Substitutions in a nanobody against a Trichinellida polysaccharide biosynthesis domain-containing protein

The target is a polysaccharide biosynthesis domain-containing protein from Trichinellida.

Target sequence: MVEELSNEIEKLSEAFGNDMSIENAWAMTTYDNCQLHMDILSSCNPKYLRLSRCDDEIYNTFREQFPDLKVDVVDEFDLKTEEMKEKWRNFAEHFKDKVSDYNFGTLLRSDSDGVYDSANTFLVPKIQFLAIEIARNRENCNQKFCCS

Starting nanobody sequence: EVQLVESGGGLVQPGGSLRLSCAASGFSLSDSYEIHWVRRAPGKGEELVAHIDTYDGSTYYADSVKGRFTISADISKNTAYLQMNSLRVEDTAVYYCARALYYYSGFFYWGWISHWGQGTLVTVSS

Predicted structure:
């Protein structure tokens, strides 16, 4: 089980203006979040994992707009066709005022059964990461790591 | 010690109402926690019914209960509630209250269930 974290510290960390170096914090935060993500998946039931304050809206909108997109294994090139880029742009625009830093680059695992390594990792906007990983949690794609 | 104690379950006829309570101890609802109601019916998996963010009051409801159930929290009593109206036979389940915690790393939000209550049985039957 991931250790309990202080809510006061969490509230203060939402105030990005207090960071000393945004470039260094982004790189370290991205690496730390990859490690934390794997630790959480191995310690907690992913069905109840939340990745935003609006997970339910993200998931419902995602499956309304992408009813057939497979999330267990995601091919980077399939996300980047001209048709898919337009659909993802429309999806992201819906959340730009609801998800802070929605378009910042972060790392996504291609295969949900794998870890973050160079063969299984590619860059996506934060909002794509949220949509796909929330769907992975709710559609039982992240269950391999649970209960080790 | 963190504890969640559900109460208010029982036998009710279809169309009736029940109010479930989730009394929290060992922590304060005022400290930006989420409270979830989850149900488990015989022969079915778990279903998230509703949750409330006790900091900003925002709520979520499953489609199966939307318009019929209302989640709320009374900070002064350190208690969350689930008001269940227009109950149906398919609402029969053990209802669990759960505490969720979250962490914000500066870029990502992470929330997980930290504690569960013991459950309270709701039976909807004529």
């Amino acid at each position: 089980m991931v250790e309990e974290l202080s809510n006061e510290i969490e509230k203060l960390s939402e105030a990005f203006g207090n960071d000393m170096s945004i470039e260094n914090a982004w790189a370290m935060t991205t690496y730390d979040n990859c490690q934390l993500h794997m630790d959480i998946l191995s310690s907690c039931n992913p069905k109840y994992l939340r990745l935003s304050r609006c997970d339910d809206e993200i998931y419902n909108t995602f499956r309304e707009q992408f009813p057939d997109l497979k999330v267990d294994v995601v091919d980077e090139f399939d996300l980047k066709t001209e048709e898919m880029k337009e659909k993802w742009r429309n999806f992201a625009e819906h959340f730009k005022d609801k998800v802070s830093d929605y378009n910042f680059g972060t790392l996504l695992r291609s295969d949900s059964d794998g870890v973050y390594d160079s063969a299984n990792t590619f860059l996506v906007p934060k909002i794509q990461f949220l949509a796909i990983e929330i769907a992975r949690n709710r559609e039982n794609c992240n269950q391999k790591f649970c209960c080790s | 010690e963190v504890q969640l104690v559900e109460s208010g379950g029982g036998l009710v006829q279809p169309g009736g109402s029940l109010r479930l309570s989730c009394a929290a101890s060992g922590f304060s609802l005022s400290d930006s926690y989420e409270i979830h109601w989850v149900r488990r019916a015989p022969g079915k998996g778990e279903e998230l019914v509703a949750h409330i963010d006790t900091y900003d009051g925002s709520t979520y409801y499953a489609d199966s209960v939307k318009g019929r159930f209302t989640i709320s929290a009374d900070i002064s009593k350190n208690t969350a509630y689930l008001q269940m109206n227009s109950l149906r036979v398919e609402d029969t389940a053990v209802y669990y209250c759960a505490r969720a915690l979250y962490y914000y790393s500066g870029f990502f939000y992470w929330g997980w269930i930290s504690h569960w209550g013991q459950g309270t049985l709701v039976t909807v039957s004529s």

All structures and effects on binding described here come from computation rather than experiment.

Trial 1. The starting nanobody is the first incumbent, or best design so far, and receives F108S+I113T in its CDR3 loop. Phe108 rests against target Asn33, Thr106 and Phe129, and Ile113 against target Tyr48. Predicted affinity falls, and the variant cannot be placed reliably on the target. Two small hydroxyl-bearing side chains probably bury less nonpolar surface, although their separate effects are unknown.

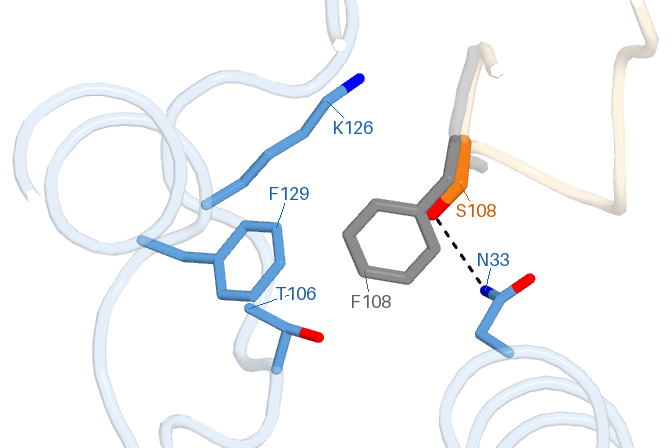
F108S near target Asn33, Thr106, Lys126 and Phe129, with the old side chain gray, the new one orange and target residues blue. These views use one predicted model apiece and draw its polar contacts as dashes; the text follows the consensus of the predictions, so the two can differ.

Trial 2. E34K+S105F alters CDR1 Glu34, which forms a salt bridge with target Arg50, and CDR3 Ser105, which hydrogen-bonds to target Asn33. The pair is predicted to diminish binding. No dependable model of the complex emerges. Lysine may be repelled by Arg50, and phenylalanine cannot supply the serine's side-chain hydrogen bond, so either could be responsible.

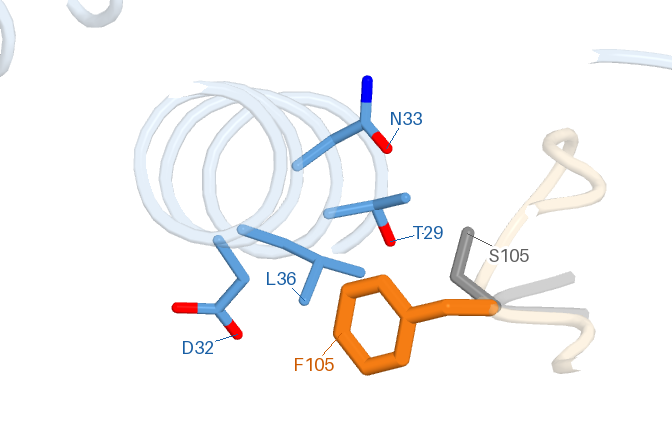
S105F with target Thr29, Asp32, Asn33 and Leu36.

Trial 3. F108I exchanges the ring that touches target Asn33, Thr106 and Phe129 for a branched aliphatic side chain. Predicted affinity is essentially unchanged, and the incumbent stays. Ile108 contacts target Lys126 and Phe129, suggesting that a sizeable hydrophobic residue can serve here without being aromatic.

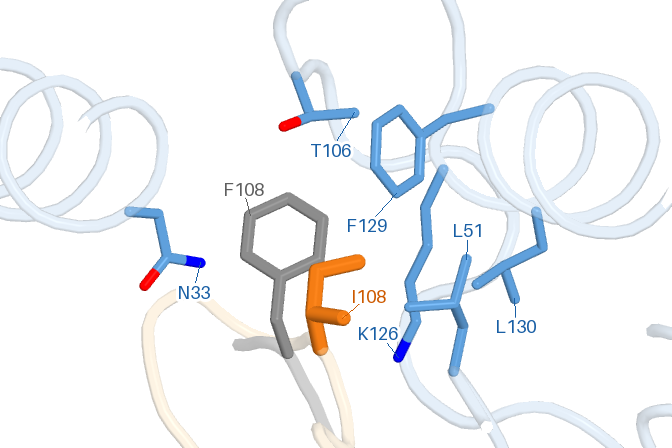
F108I among target Asn33, Leu51, Thr106, Lys126, Phe129 and Leu130.

Trial 4. Y109F+G111A changes two CDR3 residues along a target loop: Tyr109 lies against target Arg50, Leu51, Ser52 and Arg53, while Gly111 shares a backbone hydrogen bond with Arg50. Predicted affinity rises, and this variant becomes the incumbent. Phe109 keeps the loop contacts except Arg53, and Ala111 retains the backbone bond while adding packing against Arg50. The nanobody also shifts. Its Tyr60 gains a hydrogen bond to target Asp56, and its Phe108 and Trp110 reach target Thr29 and Phe129, respectively. Hydrogen bonds are lost from binder Glu46 to target Lys47 and from binder His51 to target Arg50 and Asp56. The benefit could stem from the added methyl, the removed hydroxyl or the resulting overall fit.

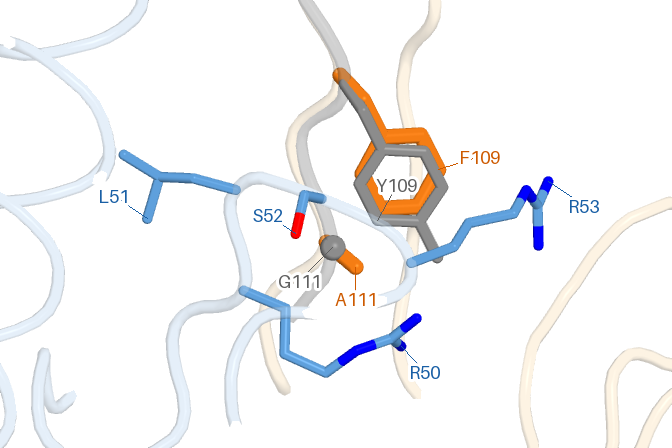
Y109F+G111A beside target Arg50, Leu51, Ser52 and Arg53.

Trial 5. I113W enlarges the CDR3 residue that leans on target Tyr48. Predicted affinity falls sharply, and the binding geometry becomes uncertain. Nanobody framework residues also gather around Tyr48, so there may be too little room for an indole ring.

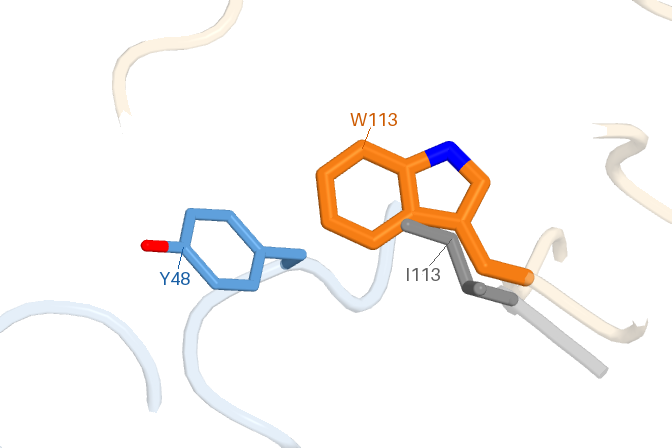
I113W next to target Tyr48.

Trial 6. Y104D places an acid in CDR3 where the incumbent's tyrosine only grazes target Ser100. The substitution is predicted to boost binding and is carried forward. Asp104 forms a salt bridge with target Arg53, and binder Phe109 now touches that arginine too. Trading an underused ring for a complementary charge is the likely source of the gain.

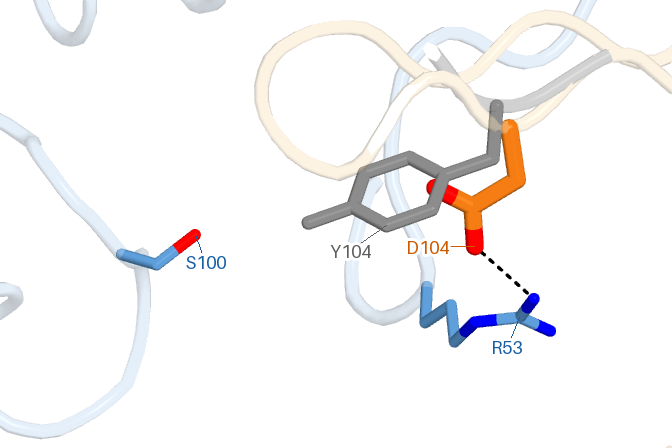
Y104D with target Arg53 and Ser100.

Trial 7. H51R+F107G replaces CDR2 His51, in marginal contact with target Arg50, and CDR3 Phe107, which meets target Trp26, Asp101, Phe104 and Lys126. Predicted affinity holds about level, and neither substitution is kept. Arg51 packs against target Arg50, bringing two positive charges close together. Gly107 preserves only an existing backbone hydrogen bond to Lys126, and binder Phe108 loses target Thr30. Added packing may offset repulsion at position 51, but the pair cannot establish this.

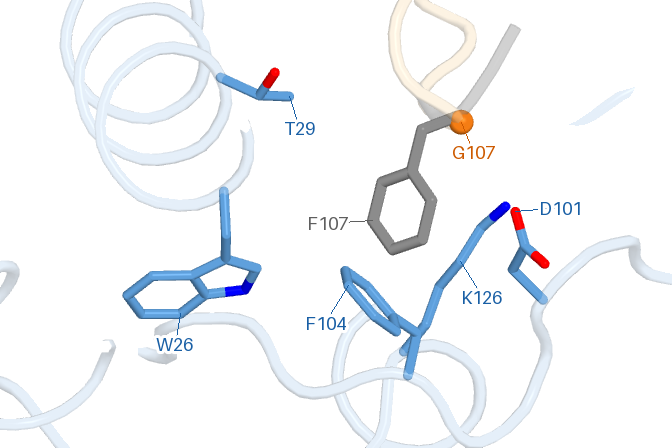
F107G with target Trp26, Thr29, Asp101, Phe104 and Lys126.

Trial 8. F107G alone removes the same ring from target Trp26, Asp101, Phe104 and Lys126. Again predicted affinity scarcely moves, leaving the incumbent in place. The backbone bond to Lys126 survives, while binder Phe108 again parts from target Thr30. The Phe107 ring thus appears dispensable despite its broad contact, and H51R was probably near neutral as well.

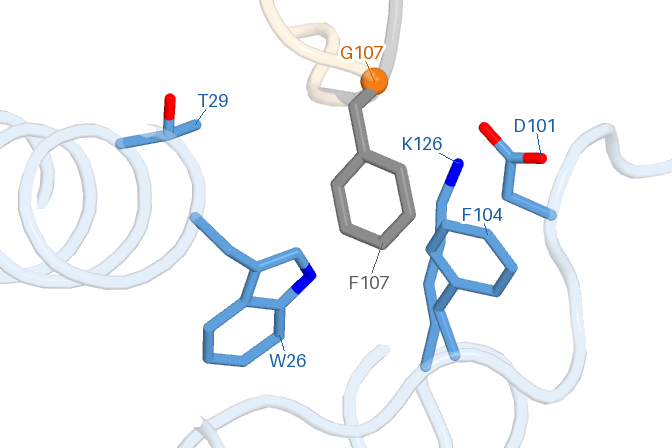
F107G as a single substitution, near target Trp26, Asp101, Phe104 and Lys126.

Trial 9. W112F shrinks the CDR3 aromatic that covers target Ile40 and Cys44. Predicted affinity falls. Phe112 touches the same residues, so the list of partners does not explain the result. The larger indole may simply cover this nonpolar patch more fully.

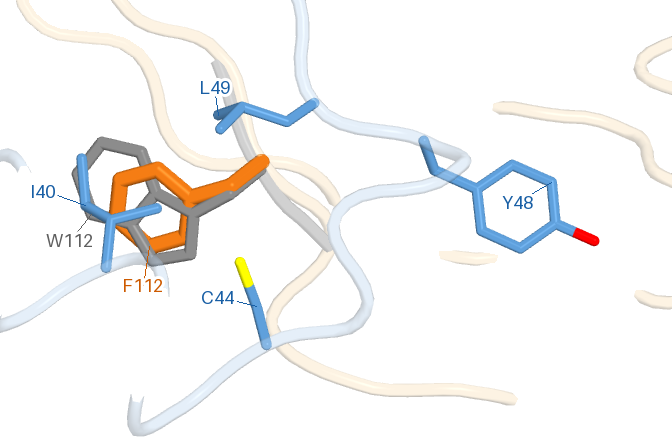
W112F beside target Ile40, Cys44, Tyr48 and Leu49.

Trial 10. F109H+I113V alters the ring lying along target Arg50 to Arg53 and shortens the side chain on target Tyr48. Together they are predicted to diminish binding. His109 makes backbone hydrogen bonds with target Leu51 and Ser52 but packs only against Ser52 and Arg53, while Val113 still reaches Tyr48. Elsewhere, gains include a hydrogen bond from binder Ser105 to target Asn33, but binder Phe107 and Phe108 give up contacts with target Trp26, Thr29 and Thr30. The new polar bonds may not repay the reduced hydrophobic packing.

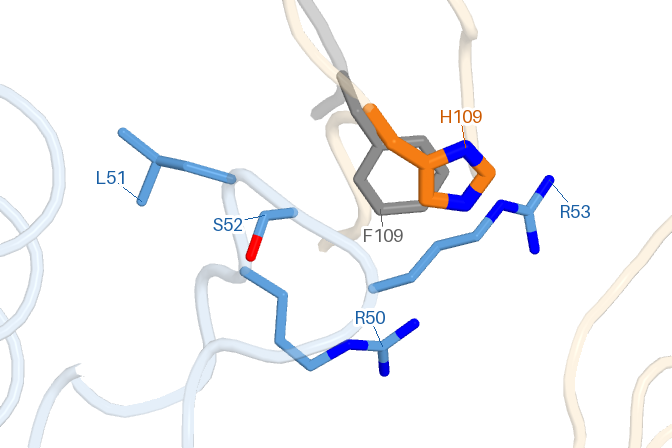
F109H along target Arg50, Leu51, Ser52 and Arg53.

Trial 11. Y103V+F108Y changes CDR3 Tyr103, which touches target Leu36, and Phe108, which sits against target Thr29, Thr30, Asn33 and Thr106. Predicted affinity rises, and both substitutions enter the incumbent. Val103 maintains the Leu36 contact. Tyr108 packs against Thr29, Asn33 and Thr106 and hydrogen-bonds to Thr106, which binder Phe107 now also touches. A hydroxyl-bearing ring plausibly suits these polar neighbors, although the valine may contribute too.

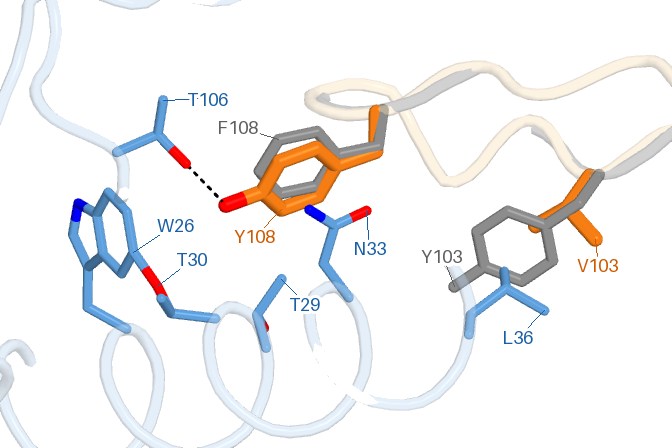
Y103V+F108Y among target Trp26, Thr29, Thr30, Asn33, Leu36 and Thr106.

Trial 12. F109W+W112V adds bulk along target Arg50 to Arg53 and removes it over target Ile40 and Cys44. The combination is predicted to diminish binding. Both positions keep their partners, and Val112 adds target Leu49. Despite some other new contacts, binder Asp104 loses its salt bridge to Arg53, and binder Trp110 loses its hydrogen bond and packing with target Asn33. These indirect losses, or the smaller surface of valine, may account for the decline.

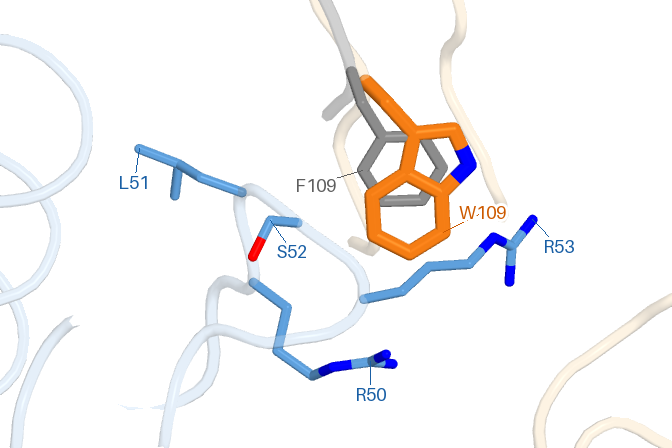
F109W against target Arg50, Leu51, Ser52 and Arg53.

Trial 13. Y108A removes the ring that contacts target Thr29 and Asn33 and hydrogen-bonds to target Thr106. Predicted affinity falls steeply. Ala108 only brushes Asn33, and binder Phe107 loses Thr106. Since isoleucine could stand in for phenylalanine earlier, the likely problem is lost bulk, beyond the missing hydrogen bond.

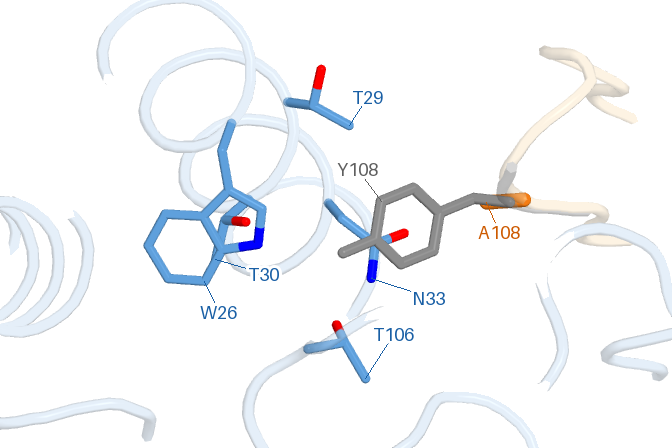
Y108A with target Trp26, Thr29, Thr30, Asn33 and Thr106.

Trial 14. E34A+F109Y removes the acid paired with target Arg50 and restores the starting tyrosine along target Arg50 to Arg53. The pair is predicted to diminish binding greatly. Ala34 has no stable partner, Tyr109 keeps the loop contacts, and binder Tyr60 loses its hydrogen bond to target Asp56. Removing negative charge near Arg50 may be costly, but an effect of the returning hydroxyl cannot be excluded.

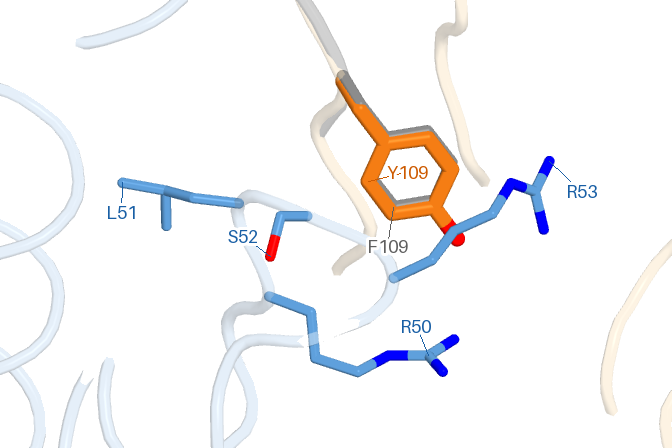
F109Y beside target Arg50, Leu51, Ser52 and Arg53.

Trial 15. F109L puts an aliphatic side chain in place of the ring spanning target Arg50 to Arg53. Predicted affinity falls by a wide margin, with no trustworthy bound arrangement to inspect. Hydrophobicity alone seems insufficient here, perhaps because a flat aromatic face fits better along this arginine-bearing loop.

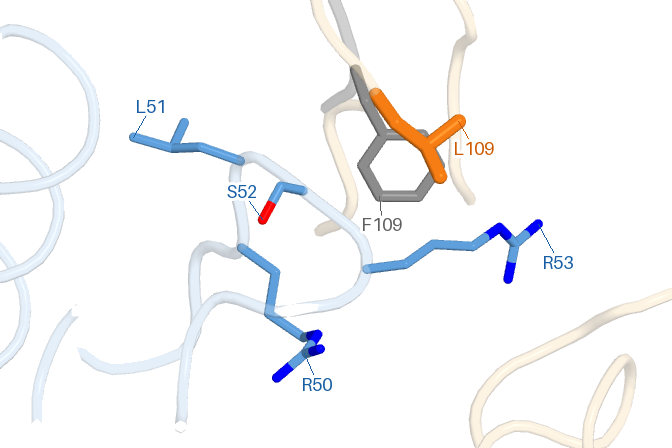
F109L near target Arg50, Leu51, Ser52 and Arg53.

Trial 16. A111W greatly enlarges a residue that packs against target Arg50 and bonds to its backbone. Predicted affinity stays about the same, so the incumbent keeps alanine. Trp111 preserves both interactions, but Arg50 loses its salt bridge with binder Glu34 and its contact with binder Phe109. The bond from binder Tyr60 to target Asp56 also disappears. The indole may compensate by lying against the arginine, or those interactions may matter less than trial 14 suggests.

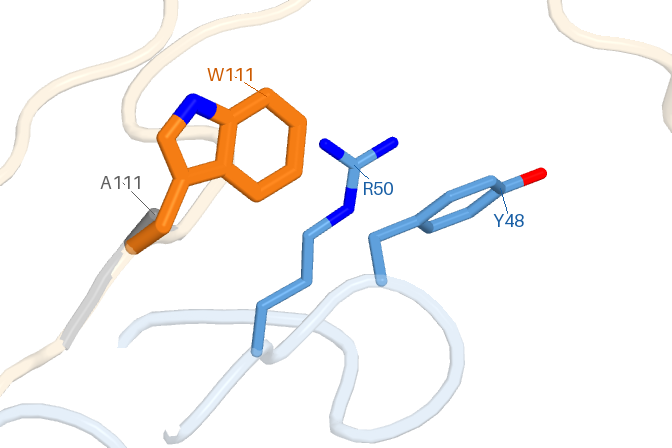
A111W with target Tyr48 and Arg50.

Trial 17. V103D introduces a charge where valine touches target Leu36. There is little change in predicted affinity, and the substitution is not retained. Asp103 still contacts Leu36, while binder Phe107 loses target Thr106. Position 103 is probably exposed enough for a carboxylate to remain hydrated.

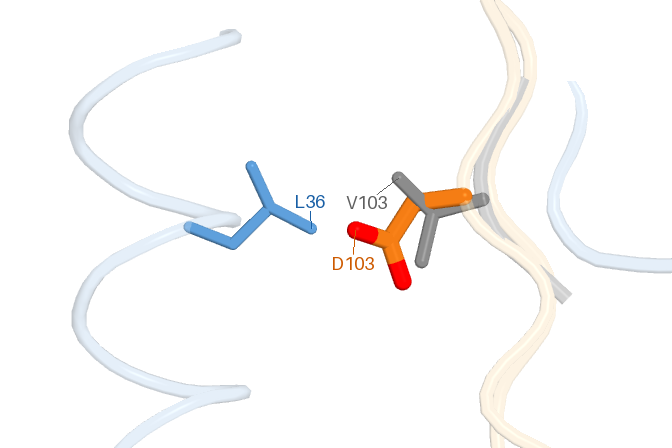
V103D next to target Leu36.

Trial 18. H51Q+W110V replaces His51, which just reaches target Arg50, and CDR3 Trp110, which hydrogen-bonds to target Asn33 and nestles among target Leu36, His37, Ile40, Leu49, Leu51 and Phe129. Predicted affinity falls markedly. Gln51 remains peripheral, whereas Val110 keeps the aliphatic partners but loses Asn33, His37 and Phe129. An underfilled pocket is the likeliest explanation, though W110V is not tested alone.

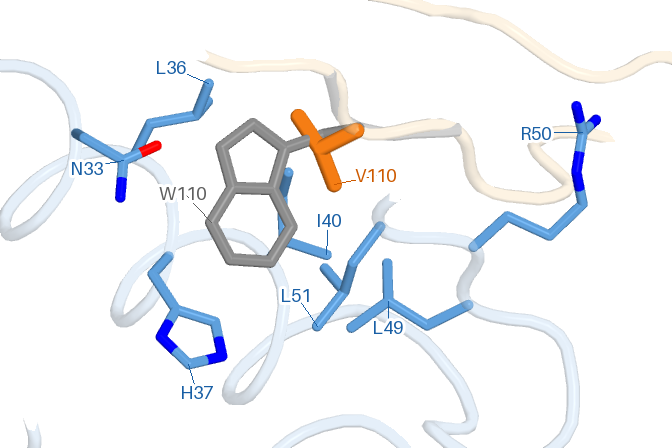
W110V among target Asn33, Leu36, His37, Ile40, Leu49 and Leu51.

The best design overall is the incumbent from trial 11, carrying Y103V+Y104D+F108Y+Y109F+G111A. Its predicted affinity is far above that of the start, and its interface is modelled with moderate confidence.

Final sequence: EVQLVESGGGLVQPGGSLRLSCAASGFSLSDSYEIHWVRRAPGKGEELVAHIDTYDGSTYYADSVKGRFTISADISKNTAYLQMNSLRVEDTAVYYCARALYVDSGFYFWAWISHWGQGTLVTVSS

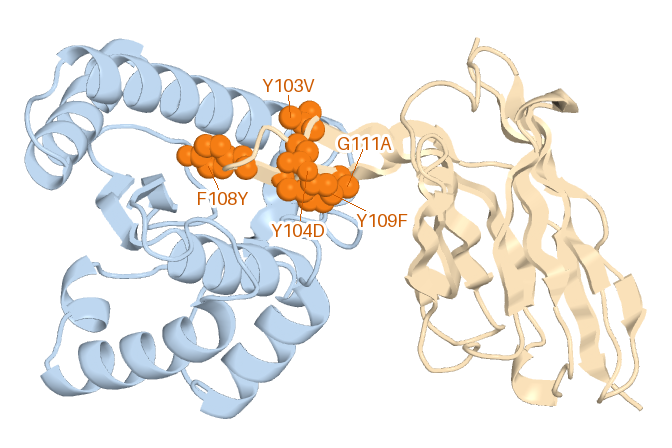
The final complex, with the target pale blue, the nanobody pale orange and side chains that differ from the start as orange spheres.

The predictions favor an interface carried mainly by large CDR3 side chains. Position 108 needs bulk against target Thr29, Asn33 and Thr106, where tyrosine also offers a hydrogen bond. Position 109 favors an aromatic ring along target Arg50 to Arg53, with phenylalanine in the best design. Tryptophan suits both position 110, in the largely hydrophobic pocket around target Leu36, Ile40 and Leu51, and position 112, over target Ile40 and Cys44. Isoleucine suits position 113, joining framework Val38, Glu46 and Trp116 around target Tyr48.

Around this core, the predictions favor acids facing the target's arginines: Asp104 at Arg53 and, less certainly, Glu34 at Arg50. Binder positions 103, 107 and 111 tolerate very different side chains, the last two keeping their backbone hydrogen bonds. The changes to avoid are a small residue at 108, leucine at 109, a smaller side chain at 112 and tryptophan at 113. Paired substitutions also argue against shrinking Trp110 and against removing or reversing the charge of Glu34.